# Designing a minibinder against steroid Delta-isomerase

Target, steroid Delta-isomerase: MGNARLALEASRLSGQYVEQGNKAAWLDLFADDACVQDPVGVSPLDPEGCGHTGKSAIANFWDTVIAAGDIDFTIVSSHPAGDECANVVKMVNTLAGGITMQLDMVVVYRANDLGKIVSLKAYWDFEAVQQQLS

Starting binder: SSELERKFEGFGGVTEEAREIKERVVKPDFEYTEKNREEIKESAKNSEDPAEVLLILILIAGNIKDKERKKALEEVVRELKEELQQ

The predicted pose of the binder on its target:
């Protein structure tokens, strides 16, 4: 039995904890050596495009990015397969200065046999954010 | 280094302008004088990617605990966003 169902459950909890602002519970979803790519690739949030690897880096991503705003995180559909789950997501982030940012994205979660997230990849285009901000 | 400096150490943007502005704004002794605020906005507008600078400033503002400093940066963010849309 693949880990797809574990990835699905972790993905749902991840969204819930992000909306609740529950950093400790959110971090506990990850394996010690997990990698978060949000967005995938080189971007202002990941200038080297290498991802945020390990709980210390993932905790810092929470503090700098996730915690900076009030996030509404809606899972539109979930597509578990293998050891992963791909979610179609609509996110609205209300940020400092009254600025609202809206993202349509796909987020892919891979889980290990313990149900911990080992990889989180968020697919969204920074160009769409640039158009909203400039 | 302060808590804000540590949080943003590995987070500085792709462009040199974004990194330079981040390094200034995260310092606990950075003052939001009219001159400094205009310099930030001009540097951002002259960047290859002004939206990147705006996003970085937004994220820093979300992490500032001092209410007066947070409000000052939020005002810069709002002004910069408005000026970029002209």

All structures and binding outcomes described here are computed predictions, not measurements.

## Variant 1: Leu84Val

Q: The reference, meaning the best design so far, is initially the starting binder. Its Leu84, in helix 5, has no steady contact with the target. What does Leu84Val do?

A: Predicted affinity is about the same, so leucine stays. Val84 and neighboring binder Gln85 both meet target Ser134, but these contacts at the chain's end seem to add little.

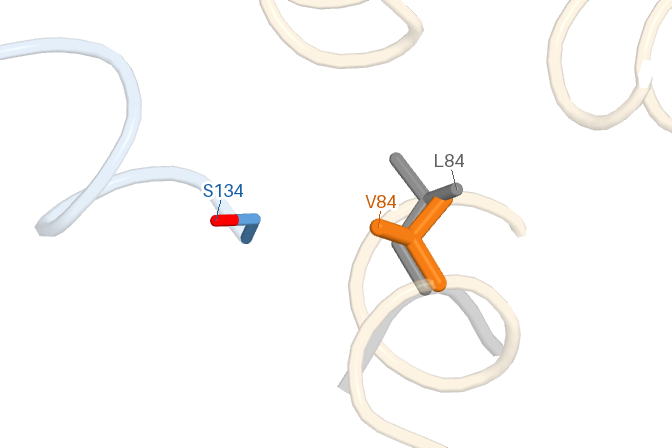
Leu84Val beside target Ser134, with the old side chain in gray, the new one in orange and the target in blue. Dashes in these pictures mark polar contacts in a single prediction; the text goes by what most predictions agree on, which may be fewer bonds.

## Variant 2: Phe11Tyr

Q: Phe11, in a binder loop, rests against target Leu45. What happens when Phe11Tyr adds a hydroxyl?

A: Predicted affinity hardly moves, and the reference stands. Tyrosine touches target Leu45, His52 and Thr64 and hydrogen-bonds to Thr64. That bond may only repay the cost of taking the hydroxyl out of water.

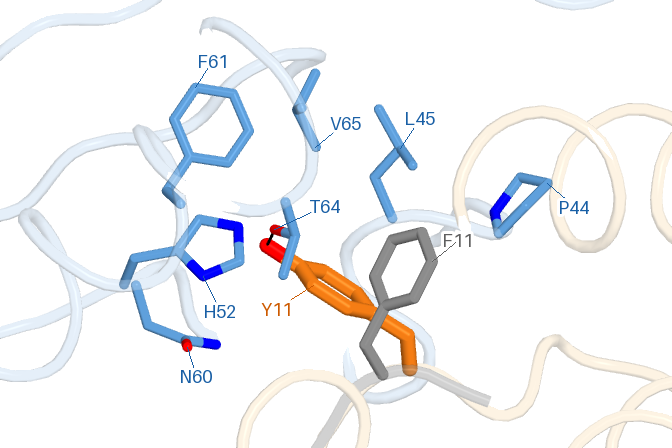
Phe11Tyr among target residues including Leu45, His52 and Thr64.

## Variant 3: Lys7Thr

Q: Lys7, in binder helix 1, touches target Asp63 and hydrogen-bonds through its backbone to target Asn60. Does Lys7Thr matter?

A: The variant is level with the reference in predicted affinity and is not kept. Threonine still meets Asp63, but the Asn60 bond goes, as does the bond from binder Asn63 to the backbone of target Thr64. Neither appears essential here.

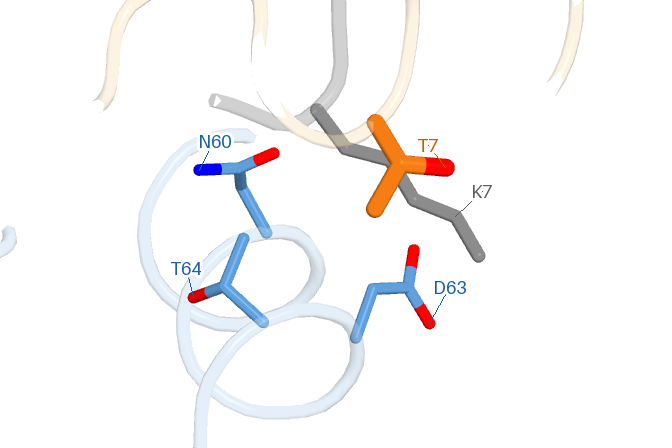
Lys7Thr with target Asn60, Asp63 and Thr64.

## Variant 4: Ala61Asn

Q: Ala61, in binder helix 4, only grazes target Ala96. How does the larger, polar side chain of Ala61Asn fare?

A: Predicted affinity is lower, so alanine stays. Asparagine also just grazes Ala96, while binder Asn63 loses its bond to the backbone of target Thr64. Variant 3 tolerates that loss, so the cost may lie in asparagine's weaker preference for helices.

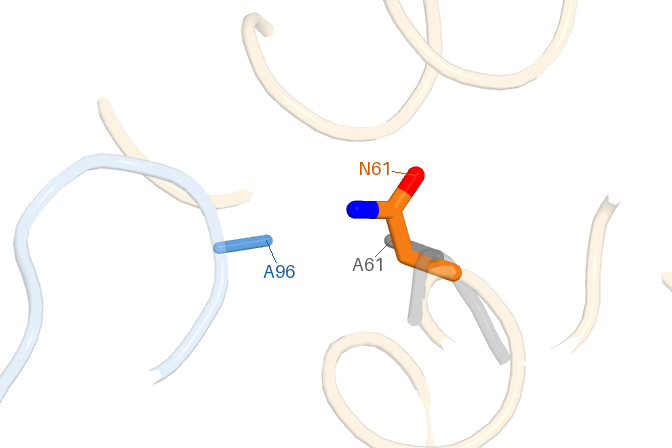
Ala61Asn near target Ala96.

## Variant 5: Glu52Lys

Q: Glu52, in binder helix 4, lies against Pro44 in a target loop. What follows when Glu52Lys reverses its charge?

A: The swap lowers predicted affinity and is dropped. Lysine touches target Pro44 and Phe126, and binder Lys7 and Phe11 reach target Thr64, but binder Val14 leaves target Ser43. The positive charge or the altered loop contact may outweigh the additions.

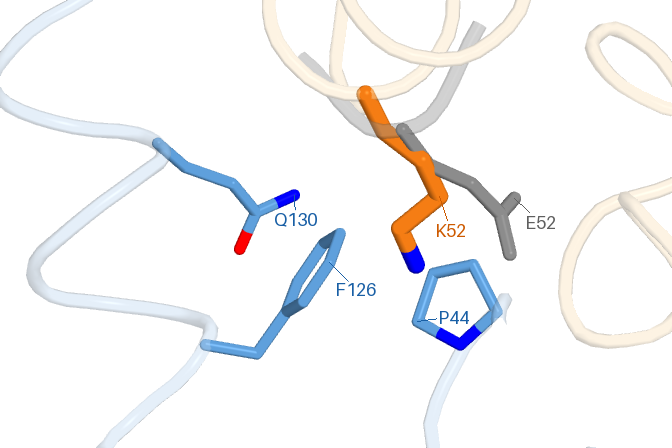
Glu52Lys with target Pro44, Phe126 and Gln130.

## Variant 6: Asn63Arg

Q: Asn63, in binder helix 4, hydrogen-bonds to the backbone of target Asp63 and Thr64. What is the effect of Asn63Arg?

A: Predicted affinity is far lower, and asparagine remains. The complex cannot be modelled with confidence, so arginine's contacts are unknown. A long, charged side chain may be hard to accommodate so near the target helix.

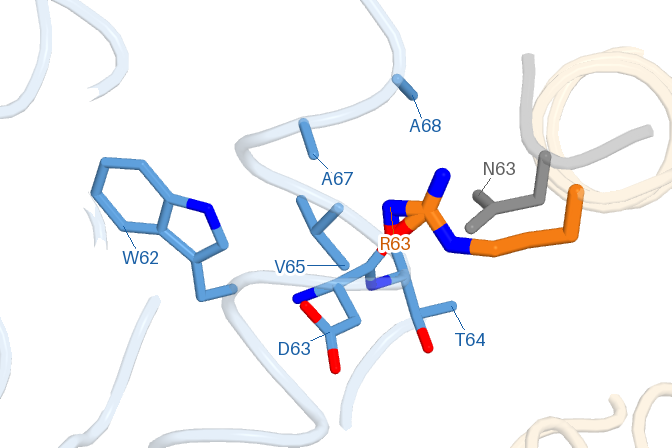
Asn63Arg with nearby target residues including Asp63, Thr64 and Val65.

## Variant 7: Glu74Phe

Q: Glu74, in binder helix 5, sits against target Ala96 and Gly97. What does an aromatic ring do here, in Glu74Phe?

A: It gives lower predicted affinity and is not adopted. The ring meets the same residues and binder Leu55 gains target Met101, but binder Lys81 loses target Ile99. Alanine and glycine probably offer little surface for burying a ring.

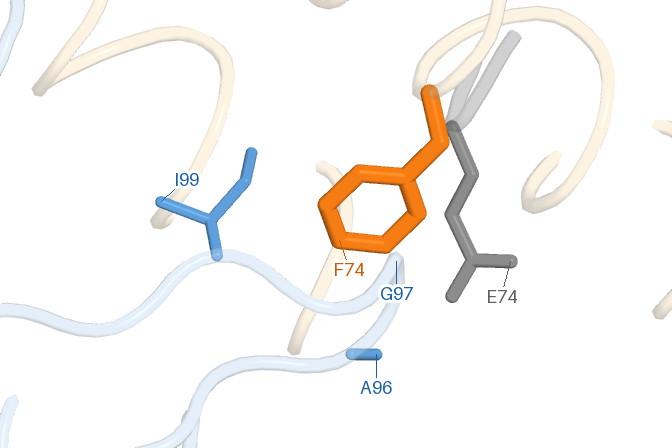
Glu74Phe with target Ala96, Gly97 and Ile99.

## Variant 8: Glu74Asp

Q: Glu74Asp keeps the charge but shortens the side chain facing target Ala96 and Gly97. How does it compare?

A: Predicted affinity is lower, leaving glutamate in place. Aspartate makes only faint contact with Ala96. Together, the two swaps suggest that this position suits a side chain with reach but little bulk.

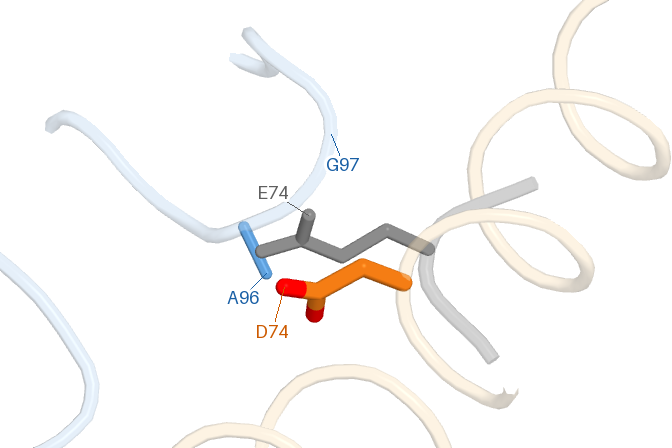
Glu74Asp with target Ala96 and Gly97.

## Variant 9: Ala51Tyr

Q: Ala51, in binder helix 4, touches Gln130 on a target helix. What comes of enlarging it with Ala51Tyr?

A: The variant has lower predicted affinity and is set aside. Its placement on the target is uncertain, so there are no reliable contacts to explain the result.

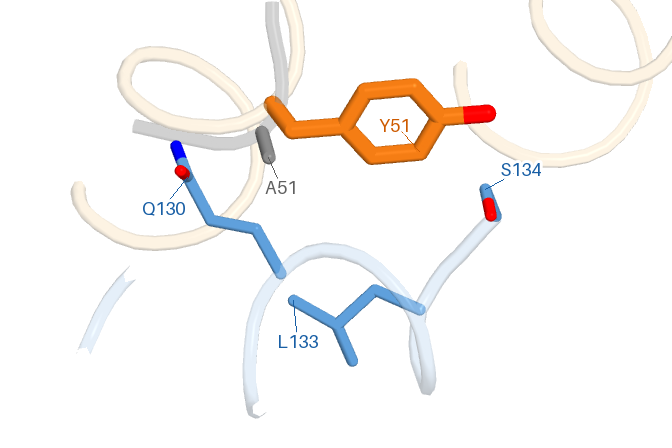
Ala51Tyr with target Gln130, Leu133 and Ser134.

## Variant 10: Asp49Ser

Q: Asp49, in a binder loop, hydrogen-bonds to target Gln130. What happens with the small, neutral side chain of Asp49Ser?

A: Predicted affinity is higher, and this variant becomes the reference. Serine gives up the bond and merely brushes target Phe126 and Gln130. The contacts do not explain the gain, though removing a charge near nonpolar Phe126 may make water easier to displace.

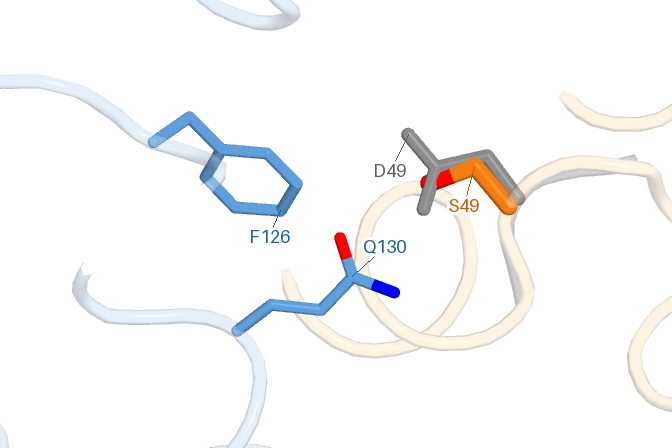
Asp49Ser with target Phe126 and Gln130.

## Variant 11: Phe11Ile

Q: In the new reference, binder Phe11 touches target Leu45 and Val65. What if Phe11Ile trades its ring for a branched chain?

A: The result is higher predicted affinity, so Ile11 joins Ser49 in the reference. Isoleucine lies against target Leu45 and Thr64, perhaps fitting there more comfortably than either aromatic ring.

Other contacts shift too. Binder Ala51 gains target Leu133, and binder Leu54 trades Leu133 for target Ile99. Binder Asn63 loses its bond to target Thr64, and binder Glu74 leaves target Ala96.

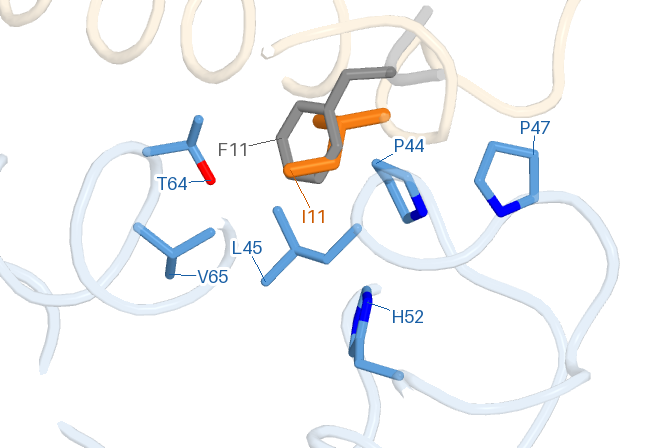
Phe11Ile among target residues including Leu45, Thr64 and Val65.

## Variant 12: Ala18Ser

Q: Ala18, in binder helix 2, makes no lasting contact with the target. Does Ala18Ser change anything?

A: Predicted affinity is essentially unchanged, and alanine stays. Serine makes no lasting contact either. Nearby shifts may cancel out: for example, binder Gly12 gains a backbone bond with target Pro44, while binder Ile11 loses target Thr64.

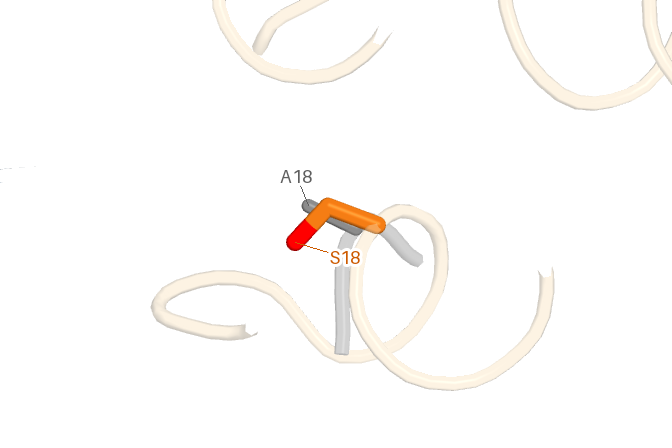
Ala18Ser, with no target residue close enough to draw.

## Variant 13: Ala51Ile

Q: Binder Ala51 now touches target Gln130 and Leu133. How does Ala51Ile, with its extra nonpolar surface, perform?

A: It roughly matches the reference in predicted affinity and is not carried forward. Isoleucine meets the same residues, apparently gaining nothing from its size.

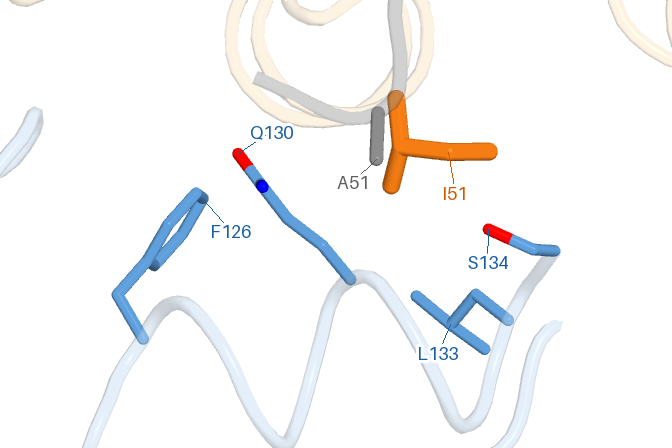
Ala51Ile with target Phe126, Gln130, Leu133 and Ser134.

## Variant 14: Glu52Asp

Q: Binder Glu52 now lies against target Pro44 and Phe126. What does shortening it with Glu52Asp do?

A: Predicted affinity is lower, so glutamate is retained. Aspartate scarcely reaches either residue. Binder Leu54 loses target Ile99 and binder Asn63 loses its bond to target Asp63, although other binder residues gain contacts with target Pro44 and Thor64. Since lysine also lowers predicted affinity, both length and charge may matter.

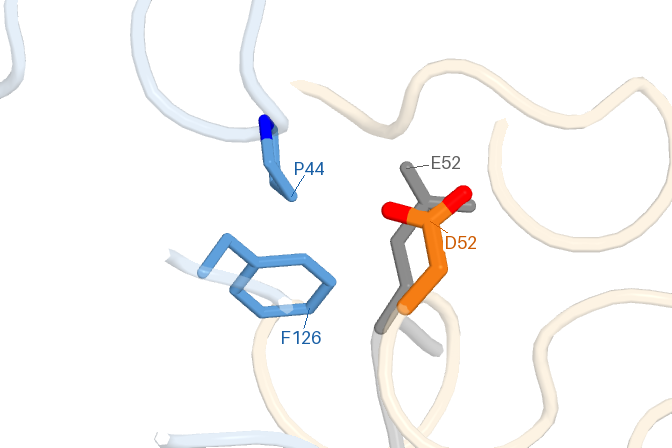
Glu52Asp with target Pro44 and Phe126.

## Variant 15: Ala51Val

Q: Ala51Val puts a short, branched side chain where alanine meets target Gln130 and Leu133. What is the outcome?

A: Valine lowers predicted affinity and is discarded. Its partners are unchanged, so the contacts give no explanation. Branching near the backbone can strain a helix, but the tolerated isoleucine shares that feature.

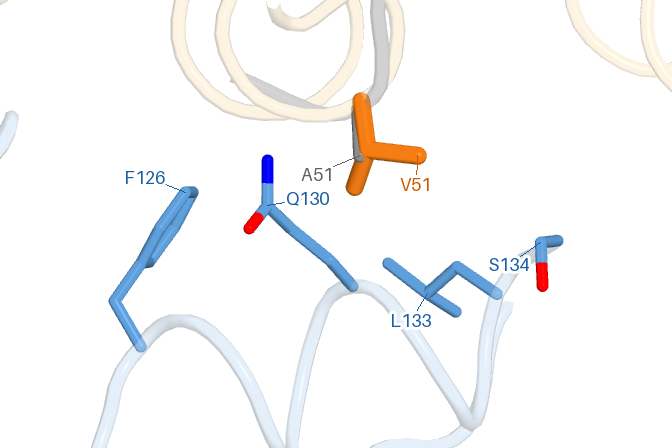
Ala51Val with target Phe126, Gln130, Leu133 and Ser134.

## Variant 16: Asn63Met

Q: In this reference, binder Asn63 hydrogen-bonds to the backbone of target Asp63. How does the nonpolar swap Asn63Met fare?

A: Predicted affinity holds steady, and the reference is unchanged. Methionine rests against target Asp63 and Thr64. Binder Lys7 also meets both, forming a salt bridge with Asp63. These contacts may offset the lost bond, and they suggest that length alone does not explain the arginine result.

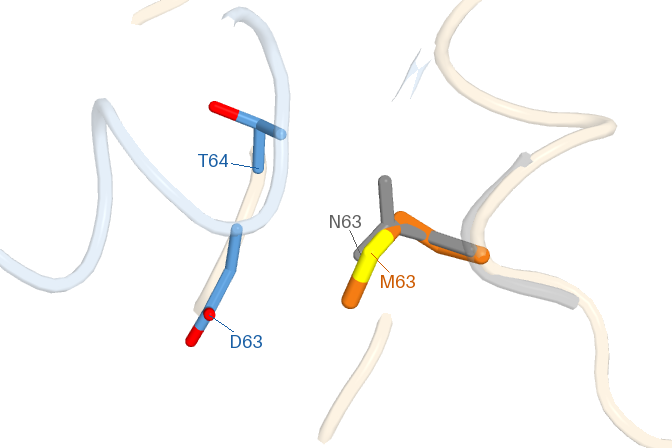
Asn63Met with target Asp63 and Thr64.

## Variant 17: Ile58Ala

Q: Ile58, in binder helix 4, contacts Leu95 on a target strand. What happens when Ile58Ala trims it to a methyl group?

A: Predicted affinity is higher, and Ala58 enters the reference. Alanine still touches Leu95, while binder Lys7, Leu54 and Ile56 gain target Thr64, Leu133 and Pro44, respectively. A small, helix-favoring residue may let the binder settle closer.

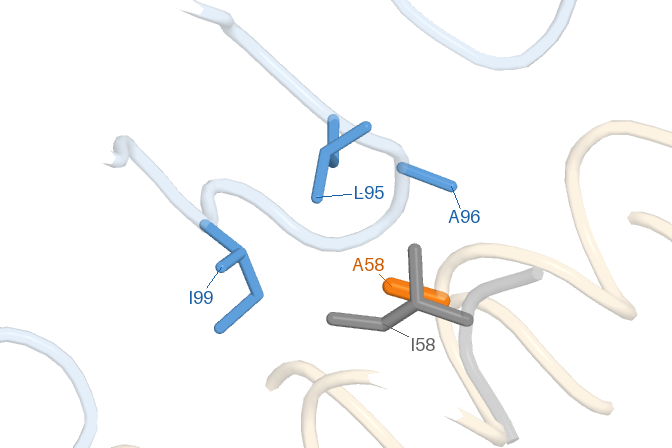
Ile58Ala with target Leu95, Ala96 and Ile99.

## Variant 18: Phe8Ser

Q: Phe8, in binder helix 1, leans on target Thr64. What happens when Phe8Ser makes it small and polar?

A: Far lower predicted affinity follows, so phenylalanine stays. Serine hardly reaches Thr64, and binder Lys7 and Ile11 lose it too. The backbone bond with target Pro44 moves from binder Gly13 to Gly12. The ring probably anchors this whole patch.

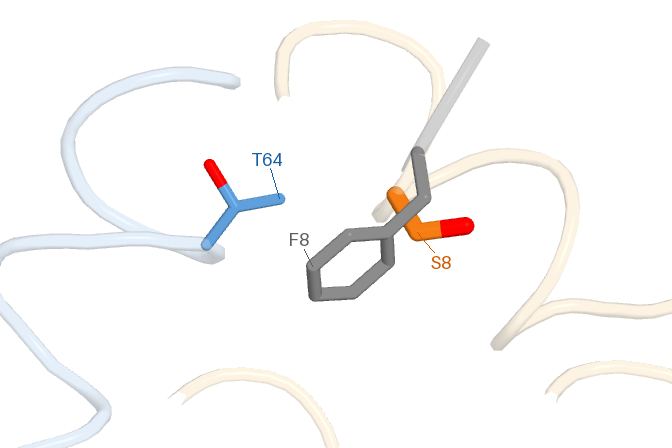
Phe8Ser beside target Thr64.

## Variant 19: Ala51His

Q: Binder Ala51 still touches target Gln130 and Leu133. What does the polar ring of Ala51His bring?

A: Predicted affinity is about equal, and alanine is kept. Histidine holds both contacts and adds target Ser134. Losses may offset this: binder Leu54 leaves Leu133, and target Pro44 loses its bond with binder Gly13 and its contact with binder Ile56.

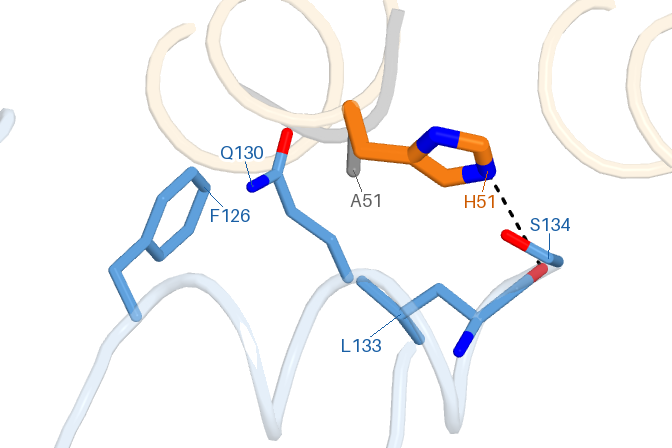
Ala51His with target Phe126, Gln130, Leu133 and Ser134.

## The final design

The best design carries Phe11Ile + Asp49Ser + Ile58Ala. Its predicted affinity is far higher than the starting binder's, and its interface is modelled with confidence.

Final binder: SSELERKFEGIGGVTEEAREIKERVVKPDFEYTEKNREEIKESAKNSESPAEVLLILALIAGNIKDKERKKALEEVVRELKEELQQ

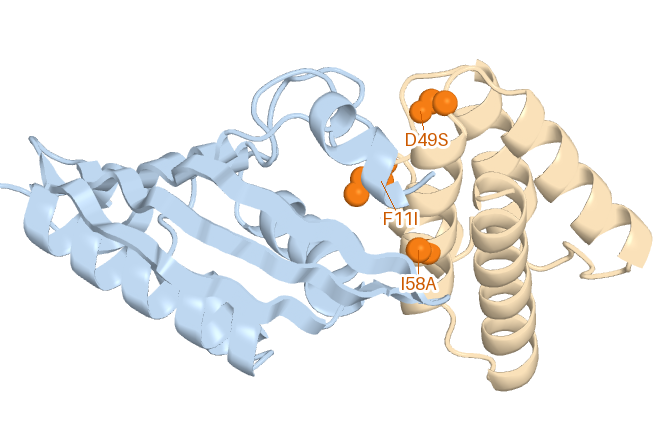
The final complex, with the target in pale blue, the binder in pale orange and the side chains of Phe11Ile + Asp49Ser + Ile58Ala as orange spheres.

## What this target wants from a binder

Around target Leu45 and Thr64, the predictions favor a large nonpolar anchor at binder position 8 and isoleucine over a ring at 11. Binder Gly13 and Val14 hold the target loop at Pro44. Position 63 accepts neutral asparagine or methionine.

Binder helix 4 supplies a nonpolar face: Leu54 meets target Ile99 and Leu133, while Leu55, Ile56 and Leu59 meet target Phe126, Pro44 and Val65, respectively. No swap tests these positions. Beside them, the predictions favor small residues, with serine at 49 and alanine at 58 and 61, and nothing tried surpasses alanine at 51. In helix 5, binder Val77 and Lys81 cover target Gly97 to Ile99. Glutamate is preferred at binder positions 52 and 74, probably in part for its reach.

The predictions argue most strongly against serine at 8 and arginine at 63. They also disfavor shortening either glutamate, lysine at 52, phenylalanine at 74, asparagine at 61, and tyrosine or valine at 51. Overall, they favor selective trimming around intact anchors over simply adding contacts.